Scientist: The target is a TetR family transcriptional regulator from Pseudomonadota, possibly one domain of it, and the binder is a minibinder of 86 residues.

Target sequence: MESAFERVEPGARRANKRHILNCALECFDEQGLEATTIDTIRRRSQSSIGTIYHHFGNKEGLVAAIFLAALDDQLAQIEPAMQEAGNPRGAIAALVTTYMAWVTEQPKLARFMFQARALVAAGGFKSELDARNKRRFGSLLTYLVEGVEKGDIRALPRETYASLLIGQSENYCRAWLSGRVKGAPVEHAEVFAEAAWRAVST

Starting binder sequence: MTKEEIVQRFALKFYISLNESDEIVEDFLKENGMSYEELIEELEKIAKRLEKKLKNGDGDPEKIKMKYKAAKLLLKKVKKVKKRKQ

Predicted structure:
Amino acid sequence: MESAFERVEPGARRANKRHILNCALECFDEQGLEATTIDTIRRRSQSSIGTIYHHFGNKEGLVAAIFLAALDDQLAQIEPAMQEAGNPRGAIAALVTTYMAWVTEQPKLARFMFQARALVAAGGFKSELDARNKRRFGSLLTYLVEGVEKGDIRALPRETYASLLIGQSENYCRAWLSGRVKGAPVEHAEVFAEAAWRAVST
Amino acid sequence: MTKEEIVQRFALKFYISLNESDEIVEDFLKENGMSYEELIEELEKIAKRLEKKLKNGDGDPEKIKMKYKAAKLLLKKVKKVKKRKQ
């Protein structure tokens, strides 16, 4: 099975970078973000301190690299599904279903993203995050405008669409990743896709 | 699509996207062969027409209000981008 890092950082030239990313993710998952140091990751990956700093700069850069790679892997799956959706309701279902399937297949990476979100958002990576968010909603945007124009989607405050569409799914995924619920997100994707549609439809 | 319809749809996309980059305006102008002045003129025309529709009770008021806000917001953005380029 190909890892998320193999999909977004392909090729033999990046094998060392991918190895460090995988080792770092395992360390963060086992010990938490705060407790894990670059030295912990050096020992796990059997890499030099110099090599890690060359690729990632510092711990914050390494955390951001993992976070951005996870976003890129999500986008690689969401974008084709959106292109094939055909209509606003289908696009919303594709968004929710693809996201919940991704979390189900990538629980360590998803858990990392929820833990690291605030650190990455507050850091010097705003432009990289904005670019990924633009891609994510760009695919959906044409369908949202179409739906509003045709009267299938409500004219709502513009800042509410993203939260209404994915917020309930994100909350369920967080509950599953913490062990508060047992059903994998993919098992309930249709429920949350319908909820997202009902949240914005006329 | 008429030029007015193209600009109106762009205003909605700009509004819902929450994207504030100057690039989105510049890309639109290039793709459609428009000047800043032409886009401003079209947006002012659109805003005036939508304001009249609201006054007359013509159509779905929530949708027209949204389109009006979108046109006004993009108009403000285009004027700002024009000023920075000059």

Every structure and every outcome we discuss here is a computed prediction; none has been measured at the bench. The first substitution is S17I, on the binder's helix 1. What does S17 do beforehand, and how does the mutant fare?

Colleague: S17 rests against the target's L141. The mutant ranks far worse than the starting design, which remains the best design so far. The model doesn't settle on a placement for I17, so there are no new contacts to read. A likely reason is size: isoleucine is much bulkier than serine and may not fit there.

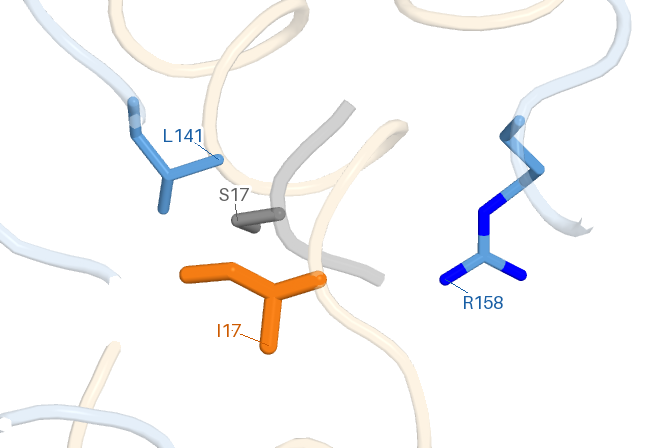
Close-up of S17I, with the old side chain in gray, the new one in orange and the target's L141 and R158 in blue. Only one of the repeated predictions is pictured each time, with dashes for its possible hydrogen bonds; the text counts only contacts that most of the models share.

Scientist: Next is Y15F, also on helix 1. What is at stake there?

Colleague: Y15 lies against the target's R158, and its backbone hydrogen-bonds to that same residue. By the score, the mutant is far inferior, so the best design so far is unchanged. Again the predicted pose is too uncertain to interpret. Phenylalanine keeps the aromatic ring and loses only the hydroxyl, so that polar group probably matters.

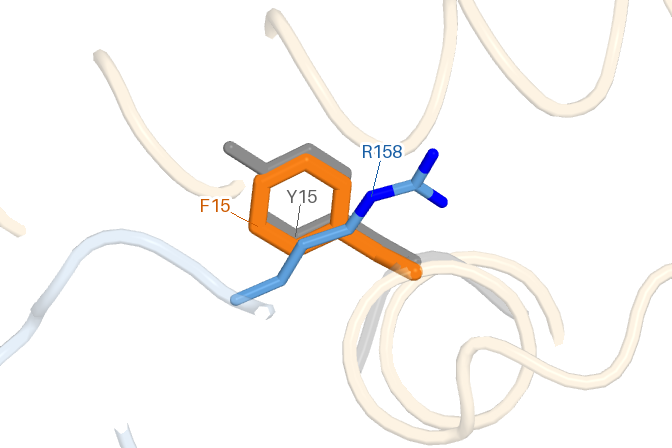
Close-up of Y15F beside the target's R158.

Scientist: And Y15V, at the same position?

Colleague: The starting contacts are the same, both with R158 of the target. This mutant is far less likely to bind, by the model, and is not carried forward. V15 has no reliable placement either. Valine lacks both the ring and the hydroxyl, which fits the idea that tyrosine's particular side chain is needed.

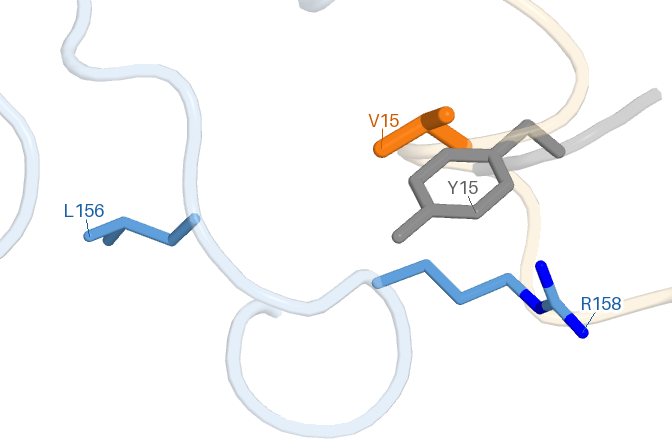
Close-up of Y15V, with the target's L156 and R158.

Scientist: The next mutant carries two substitutions, L18G+I24Y. Where do they sit?

Colleague: L18 is in the loop after helix 1 and lies against R158 and E159 of the target. I24 is on helix 2, with no lasting target contact. The double mutant ranks about level with the best design so far, which stays in place. G18 keeps only a faint contact with R158, as expected for a residue with no side chain, while Y24 just grazes L141. A loss at one position could be hiding a gain at the other, but this pair can't tell us.

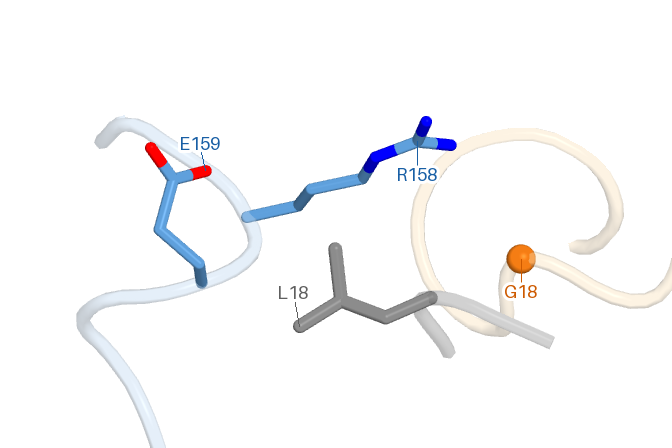
Close-up of L18G, with the target's R158 and E159.

Scientist: Back to position 15, this time with Y15E. What happens when a negative charge goes in near R158?

Colleague: Y15 starts with the same backbone hydrogen bond and side-chain contact with R158. The mutant is predicted to bind far worse, and the best design so far stands. No trustworthy pose emerges for E15. Opposite charges attract, so glutamate might look suited to an arginine neighbour, but that attraction apparently doesn't replace what tyrosine provides.

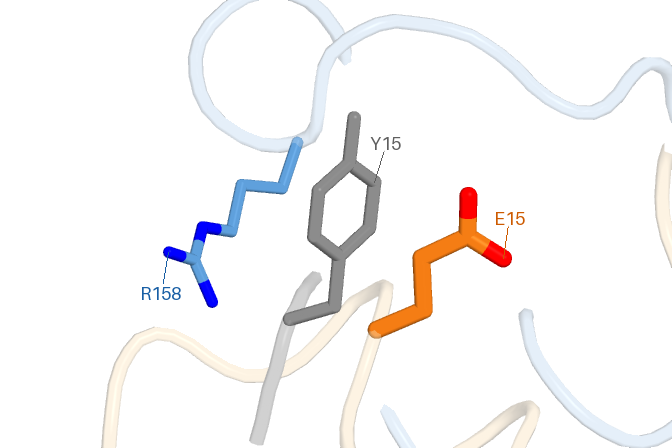
Close-up of Y15E beside the target's R158.

Scientist: Now L73V, on helix 4. What does L73 contribute?

Colleague: Only a light touch on the target's R158. The mutant scores much the same as the best design so far and doesn't replace it. V73 touches R158 just as lightly, and the binder's K13 picks up a hydrogen bond with T142. Swapping one greasy side chain for a slightly smaller one at a weak contact probably changes little.

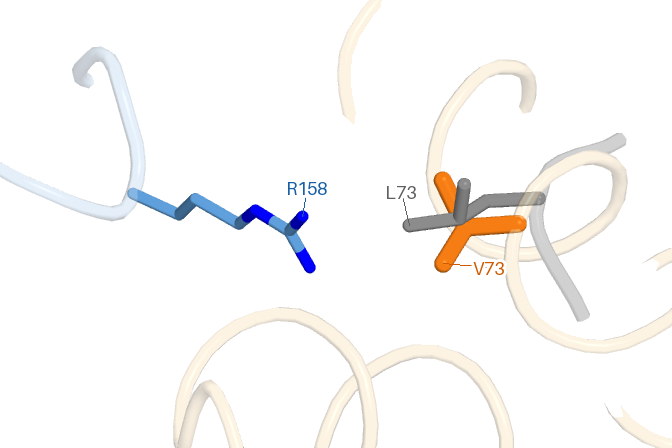
Close-up of L73V beside the target's R158.

Scientist: What about I24Y alone, without the change at position 18?

Colleague: I24 has no lasting contact with the target to begin with. The mutant ranks better and becomes the best design so far. Yet Y24 has no lasting contact either. The one gain listed is the K13 hydrogen bond with T142, which also appears in L73V without any improvement, so the contacts don't explain this result. It does suggest that L18G costs something in the earlier pair.

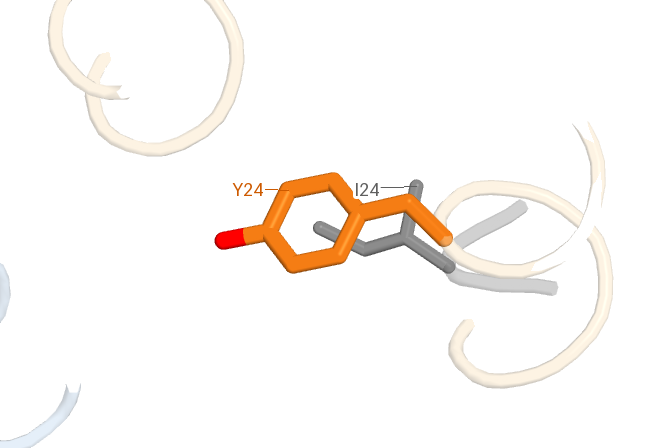
Close-up of I24Y, where no target residue is close enough to be drawn.

Scientist: With Y24 in place, the next substitution is M66L, on helix 4. What does M66 hold?

Colleague: It sits against A155 and Y161 of the target. The mutant is less likely to bind, by the model, so the best design so far keeps M66. L66 still meets A155 but loses Y161. Elsewhere, F14 gains a backbone hydrogen bond to R158, and the side chain of Y15 gains hydrogen bonds to the backbones of L156 and R158. Those additions don't rescue the score; methionine's longer, more flexible chain may simply suit this spot better.

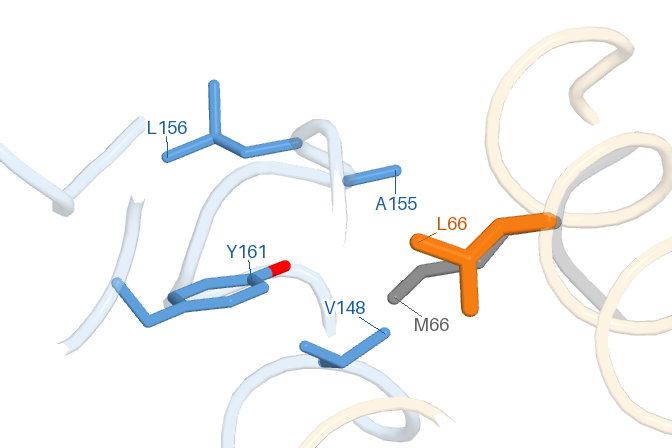
Close-up of M66L, with the target's V148, A155, L156 and Y161.

Scientist: K63V is also on helix 4. What does the lysine do before the change?

Colleague: K63 lies along V148 and E149, and its side chain hydrogen-bonds to the backbone of E149. The mutant is superior by the score and becomes the best design so far. V63 keeps V148 but gives up E149, and L12 loses its contact with E149 too. Meanwhile Y24 now reaches K134. One plausible reason is that a greasy valine matches the target's greasy V148 better than a charged lysine does.

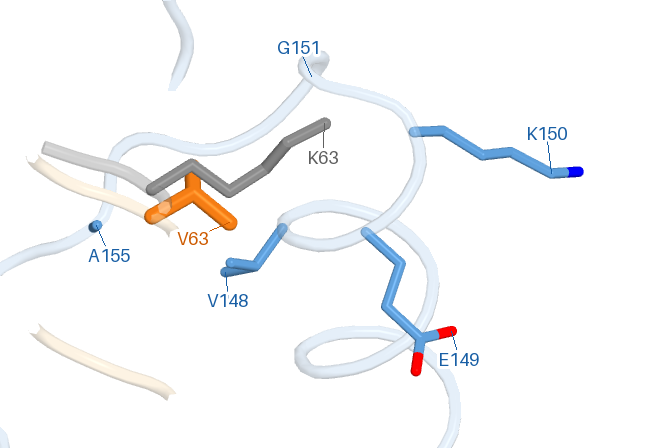
Close-up of K63V, with the target's V148, E149, K150, G151 and A155.

Scientist: Next door is E62K, which reverses a charge. What is E62 near?

Colleague: It makes only slight contact with the target's A155. The mutant ranks about equal to the best design so far, which is kept. K62 makes the same slight contact, and F14 gains a backbone hydrogen bond to R158. Alanine is uncharged, so the sign of the charge facing it probably matters little.

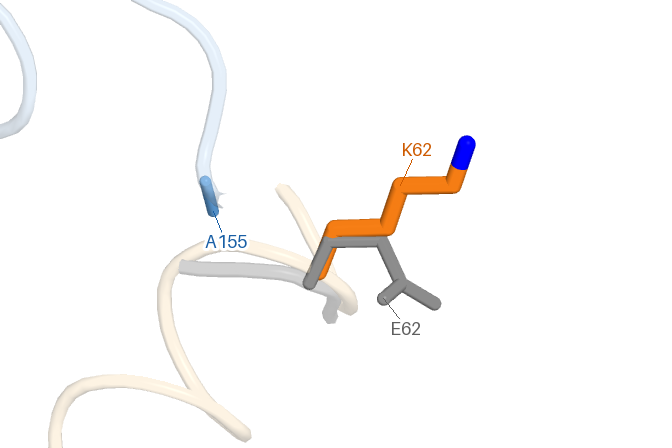
Close-up of E62K beside the target's A155.

Scientist: Y24F returns to helix 2 and removes a hydroxyl. What does Y24 touch now?

Colleague: In the best design so far, it rests on the target's K134. The mutant is predicted to bind about as well, so Y24 stays. F24 only brushes K134, while R9 gains contact with V145, L73 with R158, and F14 a backbone hydrogen bond to R158. Both side chains are aromatic, and the hydroxyl seems dispensable here.

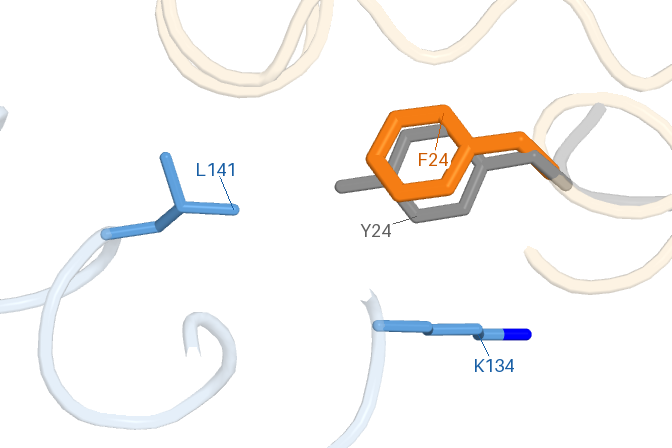
Close-up of Y24F, with the target's K134 and L141.

Scientist: S17Y puts a large aromatic at position 17. How does that go?

Colleague: S17 touches only L141 beforehand. The mutant ranks far worse, and the best design so far is untouched. This time there are new contacts to read: Y17 meets K134, F137 and L141, and its side chain hydrogen-bonds to the backbone of K134. L12 regains E149, but Y24 loses K134. More contacts don't mean a better score here. As with S17I, excess bulk is the likeliest problem.

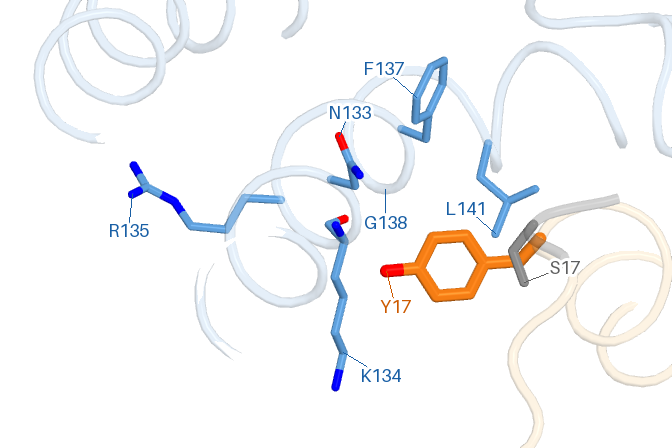
Close-up of S17Y, with the target's N133, K134, R135, F137, G138 and L141.

Scientist: Another pair: L12Y+L18Q, one on helix 1 and one in the loop. What do those leucines do?

Colleague: L12 sits against V145, and L18 against R158 and E159. The double mutant is far inferior by the score and is dropped. Neither new residue has a dependable pose. Both substitutions bring polar groups to places where a greasy leucine stood, which may hurt, but nothing here separates one from the other.

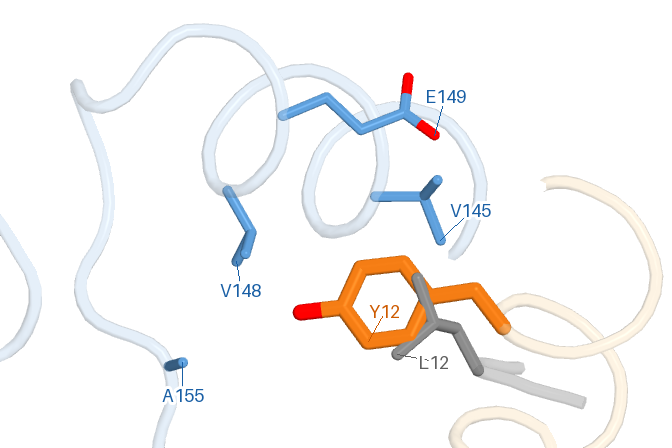
Close-up of L12Y, with the target's V145, V148, E149 and A155.

Scientist: L73Y enlarges the residue near R158. Does the model favor it?

Colleague: L73 makes only glancing contact with R158. The mutant ranks worse, so L73 remains in the best design so far. Y73 actually makes fuller contact with R158, so the contacts don't account for the drop. Tyrosine's extra size may carry a cost, given that the smaller valine is tolerated.

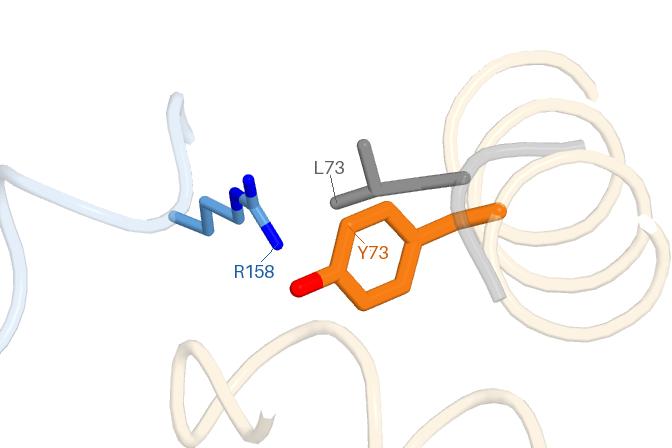
Close-up of L73Y beside the target's R158.

Scientist: I16M, on helix 1?

Colleague: I16 nestles against L141 and Y161. The mutant is neither more nor less likely to bind, by the model, and the best design so far keeps I16. M16 holds on to Y161 and trades L141 for L144. One greasy side chain replaces another against a greasy patch, which probably explains the small effect.

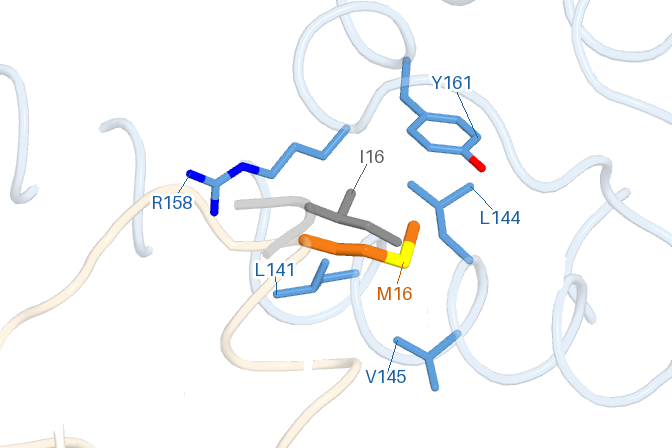
Close-up of I16M, with the target's L141, L144, V145, R158 and Y161.

Scientist: And the pair L12M+N19I?

Colleague: L12 touches V145, while N19, in the loop, has no lasting target contact. The double mutant is predicted to bind better and becomes the best design so far. M12 reaches both V145 and V148, and I19 now lies against D130, N133 and K134. R9 gains contact with V145 and a salt bridge with E146, and F14 a backbone hydrogen bond to R158. The wider contact probably helps, but the two substitutions aren't tested apart, so neither gets the credit.

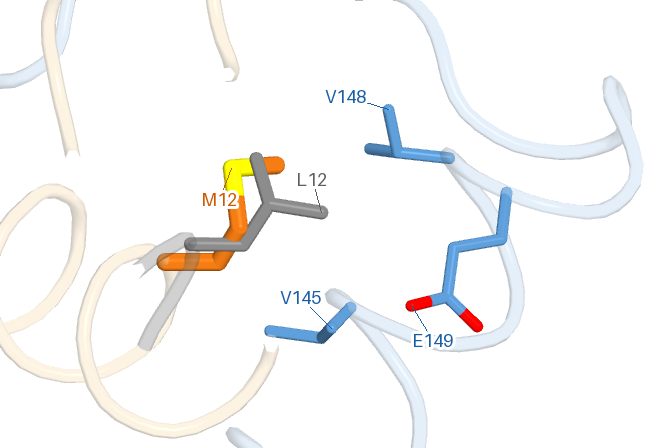
Close-up of L12M, with the target's V145, V148 and E149.

Scientist: So where does that leave us?

Colleague: This last mutant is the best overall. It carries I24Y, K63V, L12M and N19I, and it ranks far better than the starting design, with a confidently predicted interface.

Final binder sequence: MTKEEIVQRFAMKFYISLIESDEYVEDFLKENGMSYEELIEELEKIAKRLEKKLKNGDGDPEVIKMKYKAAKLLLKKVKKVKKRKQ

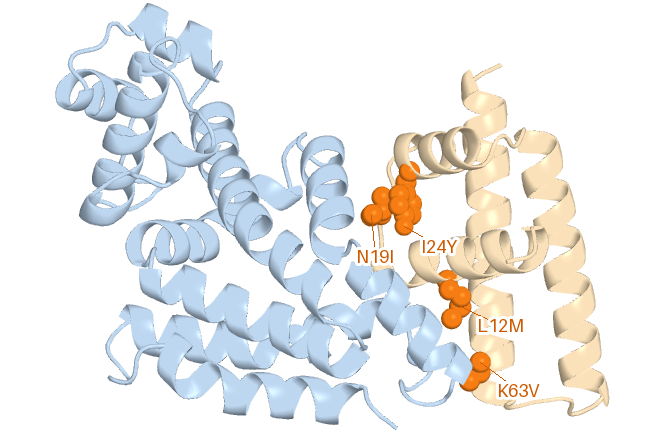
The whole final complex, with the target in pale blue, the binder in pale orange, and the side chains that differ from the start shown as orange spheres.

Scientist: What does this target want from a binder, then?

Colleague: The predictions favor a helix 1 that presents a greasy face to V145, V148, L141, L144 and Y161. Position 16 accepts isoleucine or methionine. Position 12 does well as methionine, though that comes only from a pair. Position 17 should stay small, since both larger residues fall far behind. Position 15 should stay tyrosine: phenylalanine, valine and glutamate all fail badly in the model.

On helix 4, valine at 63 is preferred to lysine against V148, and methionine at 66 to leucine near A155 and Y161. Position 73 tolerates leucine or valine but not tyrosine, and 62 accepts either charge.

On helix 2, tyrosine at 24 beats isoleucine, and phenylalanine does about as well. In the loop, isoleucine at 19 looks promising but is tested only alongside L12M. Leucine at 18 seems worth keeping, though both changes there come in pairs.

Charge matters too. In the final model, R9 pairs with E146 and E149, and D27 with K134. Those binder residues are never substituted, so keeping them is sensible chemistry rather than a tested lesson. Above all, avoid judging a substitution by added contacts alone: S17Y and L73Y both gain them and still rank lower.